The target is glutaredoxin from an Alphaproteobacteria bacterium.

Target sequence: MNENNKVVIYTSSLCGFCYKAKVLLSNYDIEFTEINIDNDYDKRTEMILKANGKTTVPQIFLGSEHIGGCDDLYELARENKLEIFNN

Starting binder sequence: RSRDEVLEEFAELMPFVFGQLYGDEEDAGAYGEEHARSFVYVILEEDREEALAFVDDQIRAVERMKEQSDNPEKYERMLELLYELRELIRRQ

The two are predicted to dock like this:
């Protein structure tokens, strides 16, 4: 999988919206890399910088593009736009 | 007691758990409250089968945290509440 098509999701334990986002990606057979930010200040800071200051989980990226959180991902699915995540 | 009462008690525990994860009690409290809201959302707004699958996933996560912790008793109440929540959802 090349860098431009890489899906990355930042998550935390006990996060309901993180669970929902991962279920949606899996239902569309979208491969993703999960970065758990629990007890990982460097990864949490990385997420915040890439998300333009947003501090909540989940945060989803397609390559360098910030998709947003769970609601944003579900909105793309409703609009039939998740096909772009599969090449 | 009701699903909603158990859910409320579980949600009240989350800030204390996140204090262990982040080490900043002020930020950990707010972060824990946000996680509690999303947890509550899944239980209340998704169908019963999805809620059960979510609770099972969370039980496994907390069991793992307990097994890896120097202080496993802090997770025991969470597990009790999760088991109780699962049973209450199954009866609905």
């Amino acid at each position: 999988m090349n860098e431009n098509n890489k899906v990355v999701i930042y998550t935390s334990s006990l996060c309901g919206f993180c669970y929902k986002a991962k279920v949606l990606l899996s239902n569309y057979d979208i491969e993703f890399t999960e970065i758990n930010i629990d007890n990982d200040y460097d990864k949490r800071t990385e997420m915040i910088l890439k998300a333009n200051g947003k501090t909540t989980v989940p945060q989803i990226f397609l390559g360098s593009e910030h998709i947003g959180g769970c609601d944003d991902l579900y909105e793309l699915a409703r609009e039939n736009k998740l096909e772009i995540f599969n090449n | 007691r009701s699903r909603d009462e158990v859910l409320e008690e579980f949600a009240e525990l989350m800030p204390f758990v996140f204090g262990q994860l982040y080490g900043d009690e002020e930020d950990a409290g707010a972060y824990g409250e946000e996680h509690a809201r999303s947890f509550v959302y899944v239980i209340l707004e998704e169908d019963r089968e999805e809620a059960l699958a979510f609770v099972d996933d969370q039980i496994r996560a907390v069991e793992r945290m307990k097994e890896q912790s120097d202080n496993p008793e802090k997770y025991e109440r969470m597990l009790e509440l999760l088991y109780e929540l699962r049973e209450l959802i199954r009866r609905q």

Every structure and binding outcome described here is a computational prediction, not a measurement.

## Variant 1

The binder swaps L21M, Y41R and A53S leave predicted binding about level with the starting design, which remains the reference, the best design so far. In helix 1, M21 packs against target D38, where leucine only grazed N39. In helix 2, binder Y41 rested on target F17 and K20, whereas arginine brings a positive charge near that lysine. Position 53 in helix 3 hardly reaches target Y19 either way. Gains and losses may cancel.

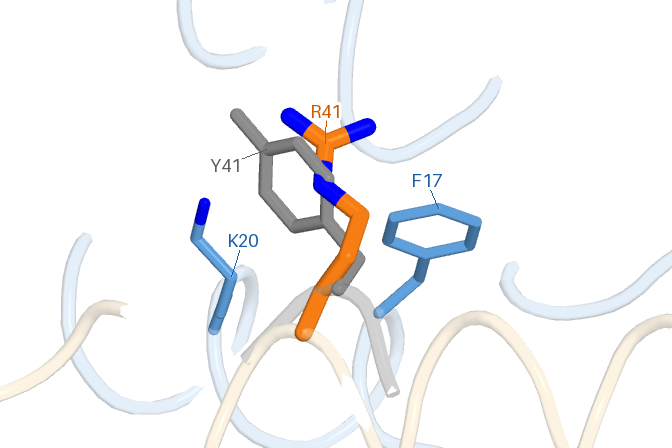
Y41R beside target F17 and K20, with the old side chain gray, the new one orange and target residues blue. Only one of the repeated predictions is pictured each time, with dashes for its possible hydrogen bonds; the text counts only contacts that most of the models share.

## Variant 2

With D57Y alone, the modelled interaction is essentially unchanged. The tyrosine in helix 3 packs on target Y19, as aspartate did, and adds a hydrogen bond to target K22. That bond brings no clear benefit here, and the reference stays.

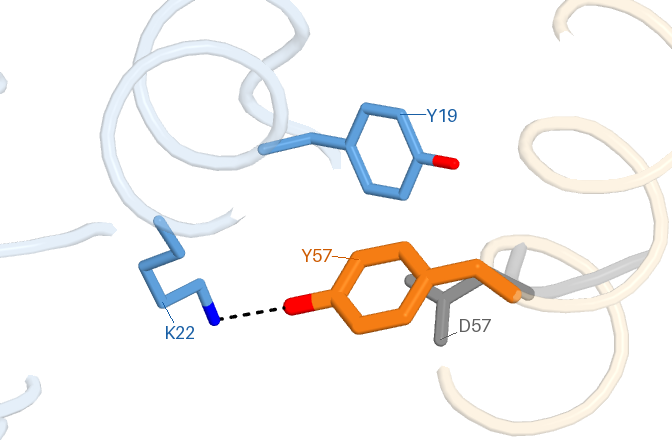
D57Y with target Y19 and K22.

## Variant 3

Combining Y22R, Y31F and F54Y makes little difference to predicted binding, so none is kept. Binder R22 retains tyrosine's packing on target R44 and forms a backbone hydrogen bond with target Y41, but puts like charges together. In helix 2, F31 settles against target S12 and V57, which tyrosine only brushed. In helix 3, Y54 preserves the packing on target G16 and Y19 and hydrogen-bonds to the G16 backbone. Charge repulsion may offset these additions.

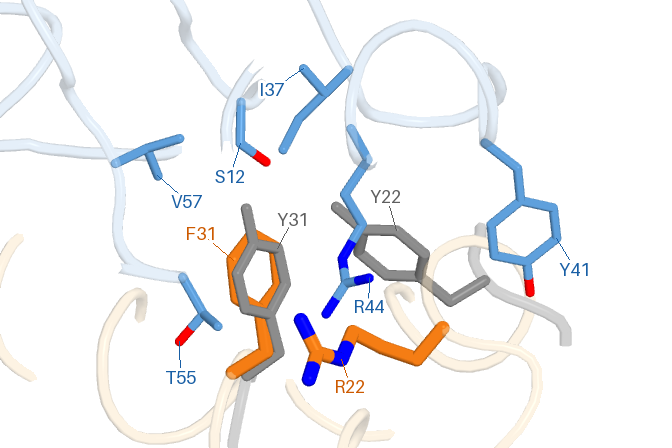
Y22R and Y31F with target S12, I37, Y41, R44, T55 and V57.

## Variant 4

M14W, S38N and A53I make predicted binding much weaker and are discarded. The variant has no reliable pose, so only the old contacts offer clues. Binder M14 lies against target L14, while binder S38 fits against target G16 and F17 and hydrogen-bonds to the G16 backbone. All three replacements are larger, so crowding is plausible, though no single swap can be blamed.

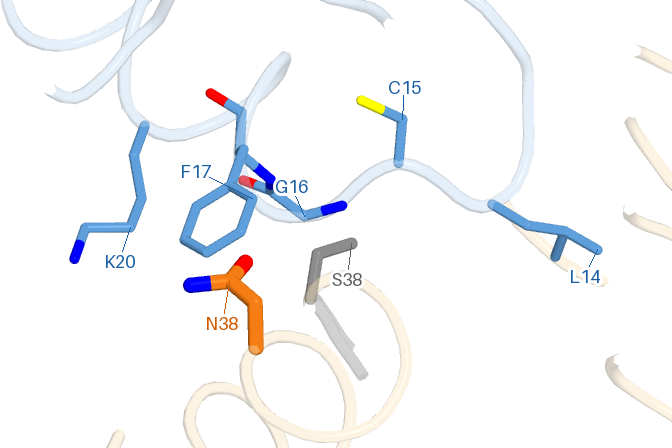
S38N with target L14, C15, G16, F17 and K20.

## Variant 5

The modelled interaction gets weaker with F18H and F54I, and the reference stands. In it, binder F18 covers target L14, and F54 covers target G16 and Y19. Histidine is more polar and isoleucine lacks a flat ring, so either may fit less well, but the new placement is too uncertain to tell.

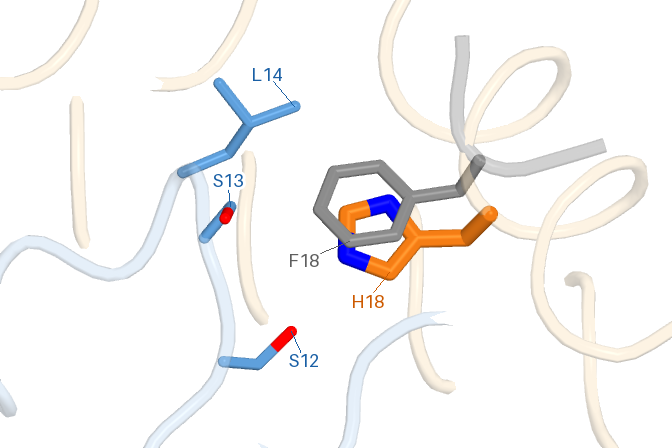
F18H with target S12, S13 and L14.

## Variant 6

Q20M, Y41R and V42A give weaker predicted binding and no dependable pose, and are dropped. Binder Q20 has no consistent target contact, and Y41R appeared in variant 1 without a net penalty. Suspicion therefore falls on V42A, which shortens a helix 2 side chain resting on target G16 and K20, although the combination could matter.

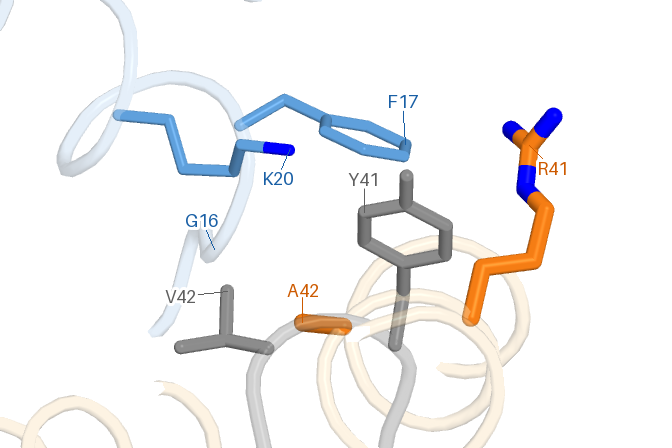
Y41R and V42A with target G16, F17 and K20.

## Variant 7

Pairing H35R with V42A also weakens the modelled interaction, leaving the reference in place. Binder H35, in helix 2, hydrogen-bonds to target S12 and packs against S12, L14 and C15. A long, charged arginine may suit this partly nonpolar site poorly. The pose is unresolved, however, and V42A could again be responsible.

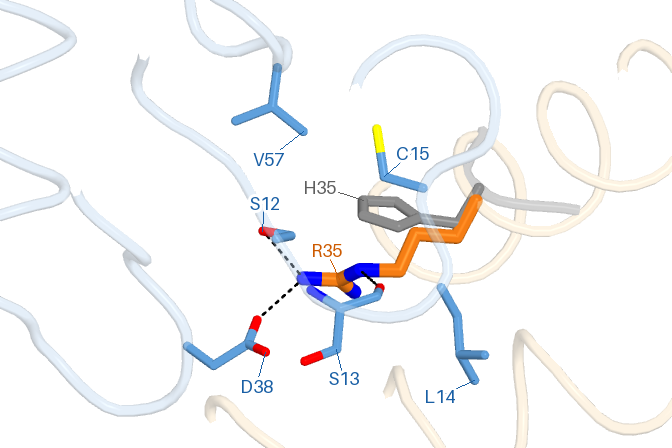
H35R with target S12, S13, L14, C15, D38 and V57.

## Variant 8

After Y41V, E46K and F54Q, predicted binding is far weaker, and the swaps are set aside. They remove the binder rings lying on target F17 and Y19, and reverse the charge of a loop residue that forms a salt bridge with target K20. Lost packing and repulsion are both reasonable explanations, but no trustworthy pose emerges to test them.

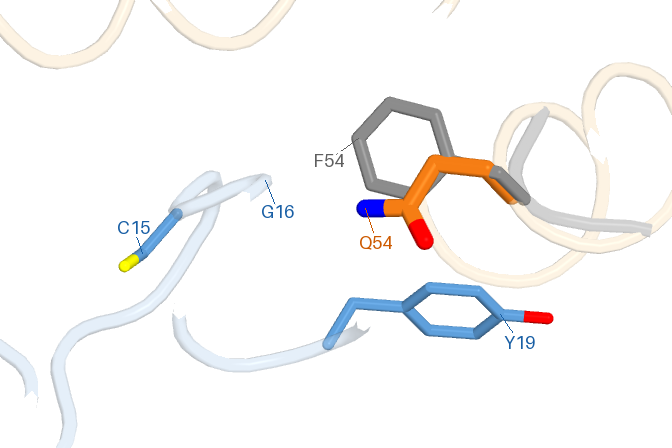
F54Q with target C15, G16 and Y19, the variant laid onto the reference's pose.

## Variant 9

The helix 3 swaps E50Q, A53V and Q58R yield weaker predicted binding and are not retained. In the reference, E50 hydrogen-bonds to target Y19, A53 just reaches that ring, and Q58 packs on target L14. Added bulk or the shift toward positive charge could disturb this face, although the variant cannot be placed with confidence.

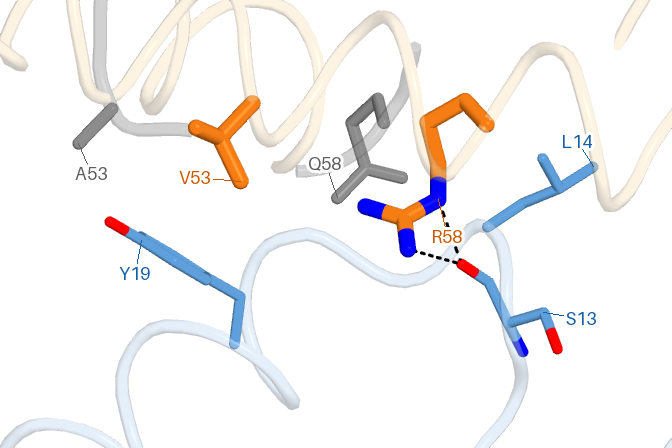
Q58R and A53V with target S13, L14 and Y19.

## Variant 10

With Y22F and H35V, the modelled interaction gets stronger, and this variant becomes the reference. Binder F22 keeps the packing on target R44, adds packing on I37 and makes a backbone hydrogen bond with target Y41. Binder V35 gives up histidine's hydrogen bond to target S12 but still packs on L14 and C15. Nearby, binder Y31 gains contact with target V57. Nonpolar side chains seem to suit this region, though the swaps' contributions cannot be separated.

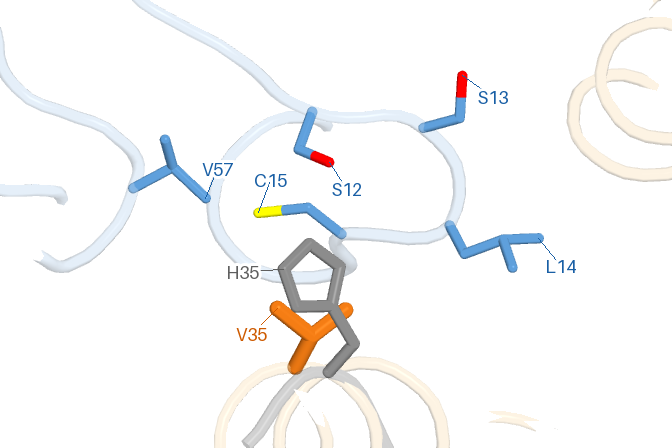
H35V with target S12, S13, L14, C15 and V57.

## Variant 11

Predicted binding becomes much weaker with L21M, D57V and Q58I, and all three are dropped. In the new reference, binder L21 packs on target D38, D57 skims Y19, and Q58 both packs on L14 and hydrogen-bonds to its backbone. Isoleucine has no side-chain group for such a bond, which may contribute, but the variant's own contacts are uncertain.

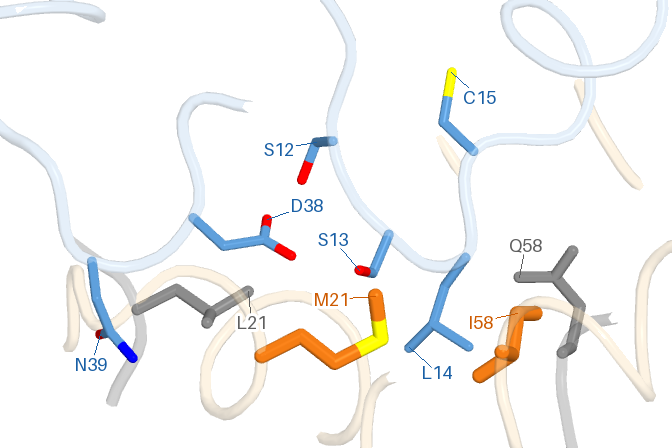
L21M and Q58I with target S12, S13, L14, C15, D38 and N39, the variant laid onto the reference's pose.

## Variant 12

E25P and Q58Y weaken the modelled interaction, so the reference holds. Proline removes the salt bridge between binder loop residue E25 and target R44. Y58 keeps the packing and backbone hydrogen bond at target L14, but the pose shifts: binder M14 leaves L14, Y31 leaves target V57, and V35 leaves C15. Either the altered loop or the bulkier ring could drive this movement.

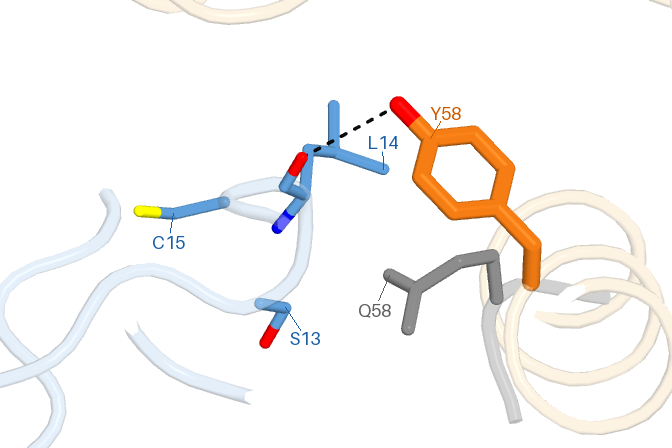
Q58Y with target S13, L14 and C15.

## Variant 13

F10Q and E50D lead to far weaker predicted binding, with no credible pose, and are abandoned. Binder F10 in helix 1 only grazes target L14, while E50 packs on target Y19. These modest contacts do not readily explain so large a change. The shorter aspartate may miss Y19, or F10 may support the binder's own fold.

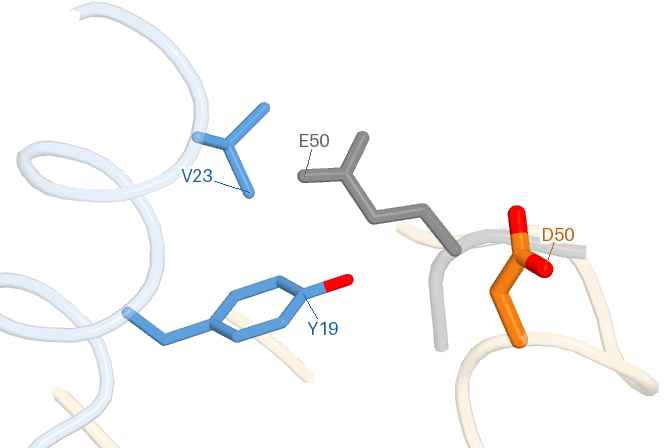
E50D with target Y19 and V23.

## Variant 14

Y31F alone makes predicted binding stronger and is carried into the reference. Binder Y31 packed on target T56 and V57, whereas phenylalanine packs on S12, I37 and V57. Losing the hydroxyl probably lets the ring settle against the nonpolar I37 and V57. The same swap gave no net gain in variant 3, so its value may depend on the surrounding residues.

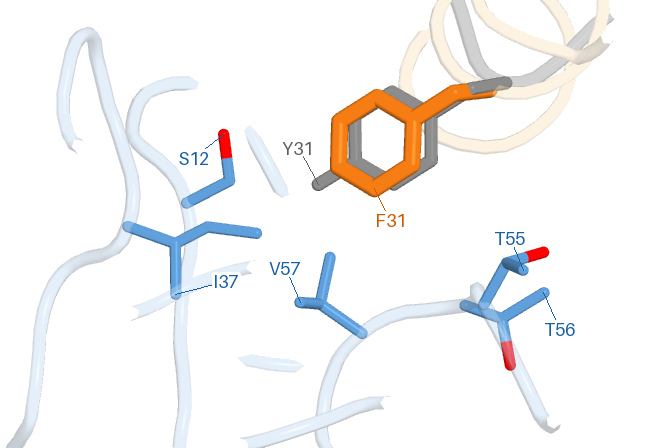
Y31F with target S12, I37, T55, T56 and V57.

## Variant 15

The single swap Q58I makes the modelled interaction much weaker and is rejected. No reliable pose remains, and this swap could by itself account for variant 11. Glutamine's slender side chain packs on target L14 while its amide bonds to the backbone, a combination that branched, nonpolar isoleucine cannot offer. Shape probably matters too, since Y58 kept the bond in a variant predicted to be weaker.

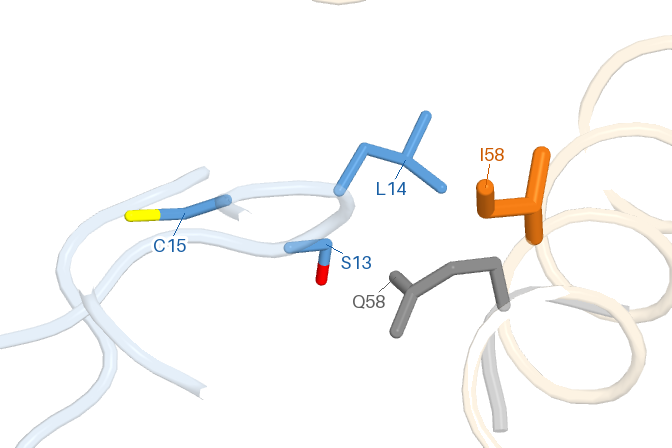
Q58I with target S13, L14 and C15.

## Variant 16

With Y41T, D57T and Q58I together, predicted binding is again far weaker, and the reference is unchanged. Threonine replaces the binder ring on target F17 and K20, as well as the aspartate at the edge of Y19. The pose is unresolved, and because Q58I suffices for a large loss, little can be learned about either threonine.

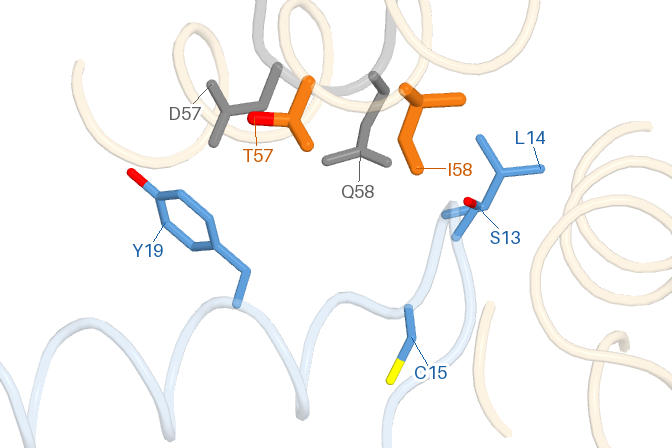
Q58I and D57T with target S13, L14, C15 and Y19, the variant laid onto the reference's pose.

## Variant 17

F22M, D57Y and M65L strengthen the modelled interaction and form the new reference. Binder M22 takes over the packing on target R44. Y57 packs on target Y19, which aspartate only skimmed, and hydrogen-bonds to target K22. In helix 3, L65 packs on target S13 and L14, where methionine scarcely reached S13.

Binder L21 also gains a backbone-to-backbone hydrogen bond with target N39, while binder F18, Y41 and F54 lose their packing on L14, K20 and C15, respectively. The new packing may outweigh these losses, but no swap earns sole credit, and D57Y alone was neutral in the starting design.

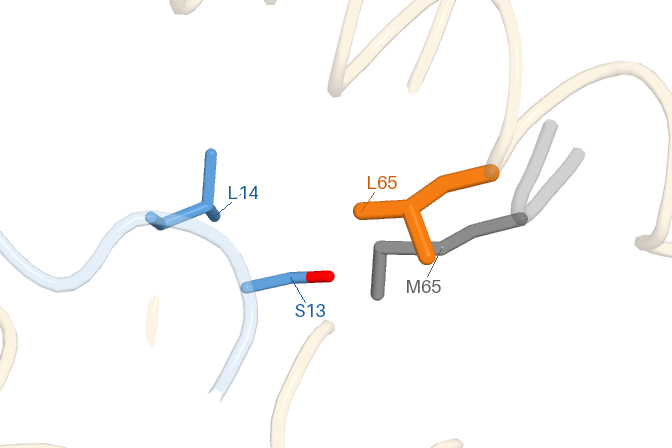
M65L with target S13 and L14.

## Variant 18

Predicted binding is weaker with F18V, Y41E and F54E, which are not kept. Binder V18 gains packing on target L14, but E41 loses the ring's contact with F17, and E54 only brushes the G16 and Y19 surface that phenylalanine covered. The pose shifts, separating binder M14 from L14 and breaking the salt bridge between binder D27 and target R44. Despite some new contacts elsewhere, glutamates appear to be poor substitutes for these rings.

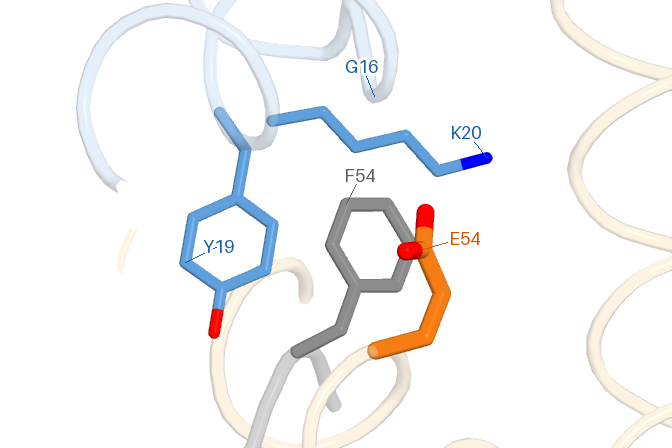
F54E with target G16, Y19 and K20.

## Variant 19

M78L, in helix 4, makes the modelled interaction much weaker, so methionine stays. Both side chains make only glancing contact with target L14, so direct contacts do not explain the result. Elsewhere, binder L65 loses its packing on target S13 and L14, and the salt bridge from binder D27 to target R44 disappears. The branched leucine may change how the binder's helices fit together.

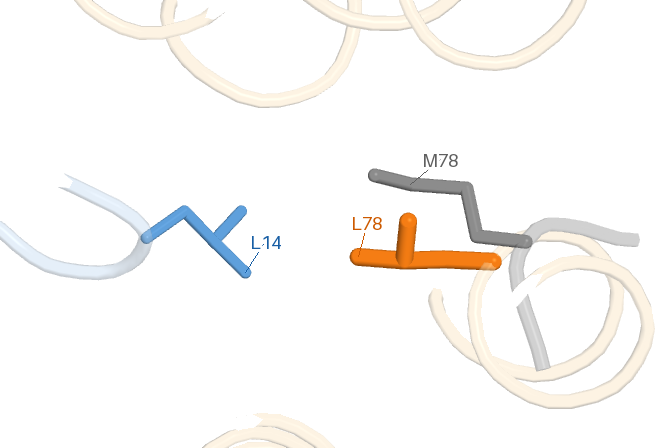
M78L with target L14.

## What the target favors

The best design overall is variant 17, carrying Y22M, Y31F, H35V, D57Y and M65L relative to the start. Its predicted binding is far stronger than the starting design's, and its interface is modelled with confidence.

Final binder sequence: RSRDEVLEEFAELMPFVFGQLMGDEEDAGAFGEEVARSFVYVILEEDREEALAFVDYQIRAVERLKEQSDNPEKYERMLELLYELRELIRRQ

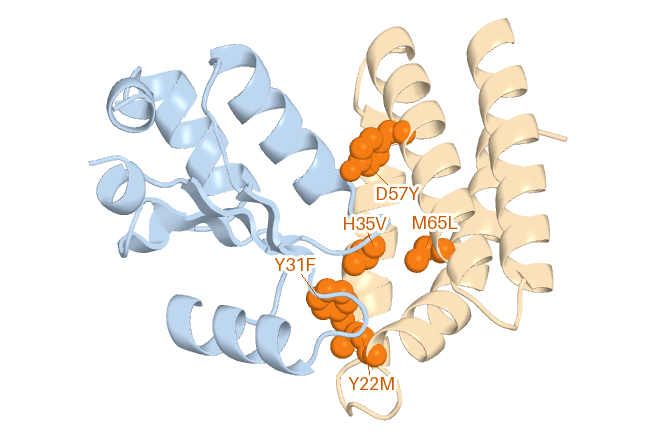
The final complex, with the target pale blue, the binder pale orange and side chains that differ from the start as orange spheres.

The predictions favor a largely nonpolar cradle around target L14, formed by binder M14, V17, V35, F39 and L65. Q58 completes it, and no replacement tried there matches glutamine. Binder position 31 favors phenylalanine against target S12, I37 and V57, a preference isolated by a single swap.

Over target G16, F17 and Y19, the favored arrangement is a small serine at binder position 38, valine at 42 and aromatic rings at 41, 54 and 57, although this evidence comes mostly from combined swaps. At the edges, binder L21 and M22 pack on target D38 and R44, while acidic loop residues meet positive charges: binder E25 and D27 pair with target R44, and E46 with K20.

The predictions argue most clearly against Q58I and M78L, the latter a warning that residues with little target contact can still matter. More tentatively, they disfavor enlarging binder S38, shrinking V42, removing the ring at 54 or giving up the loop salt bridges.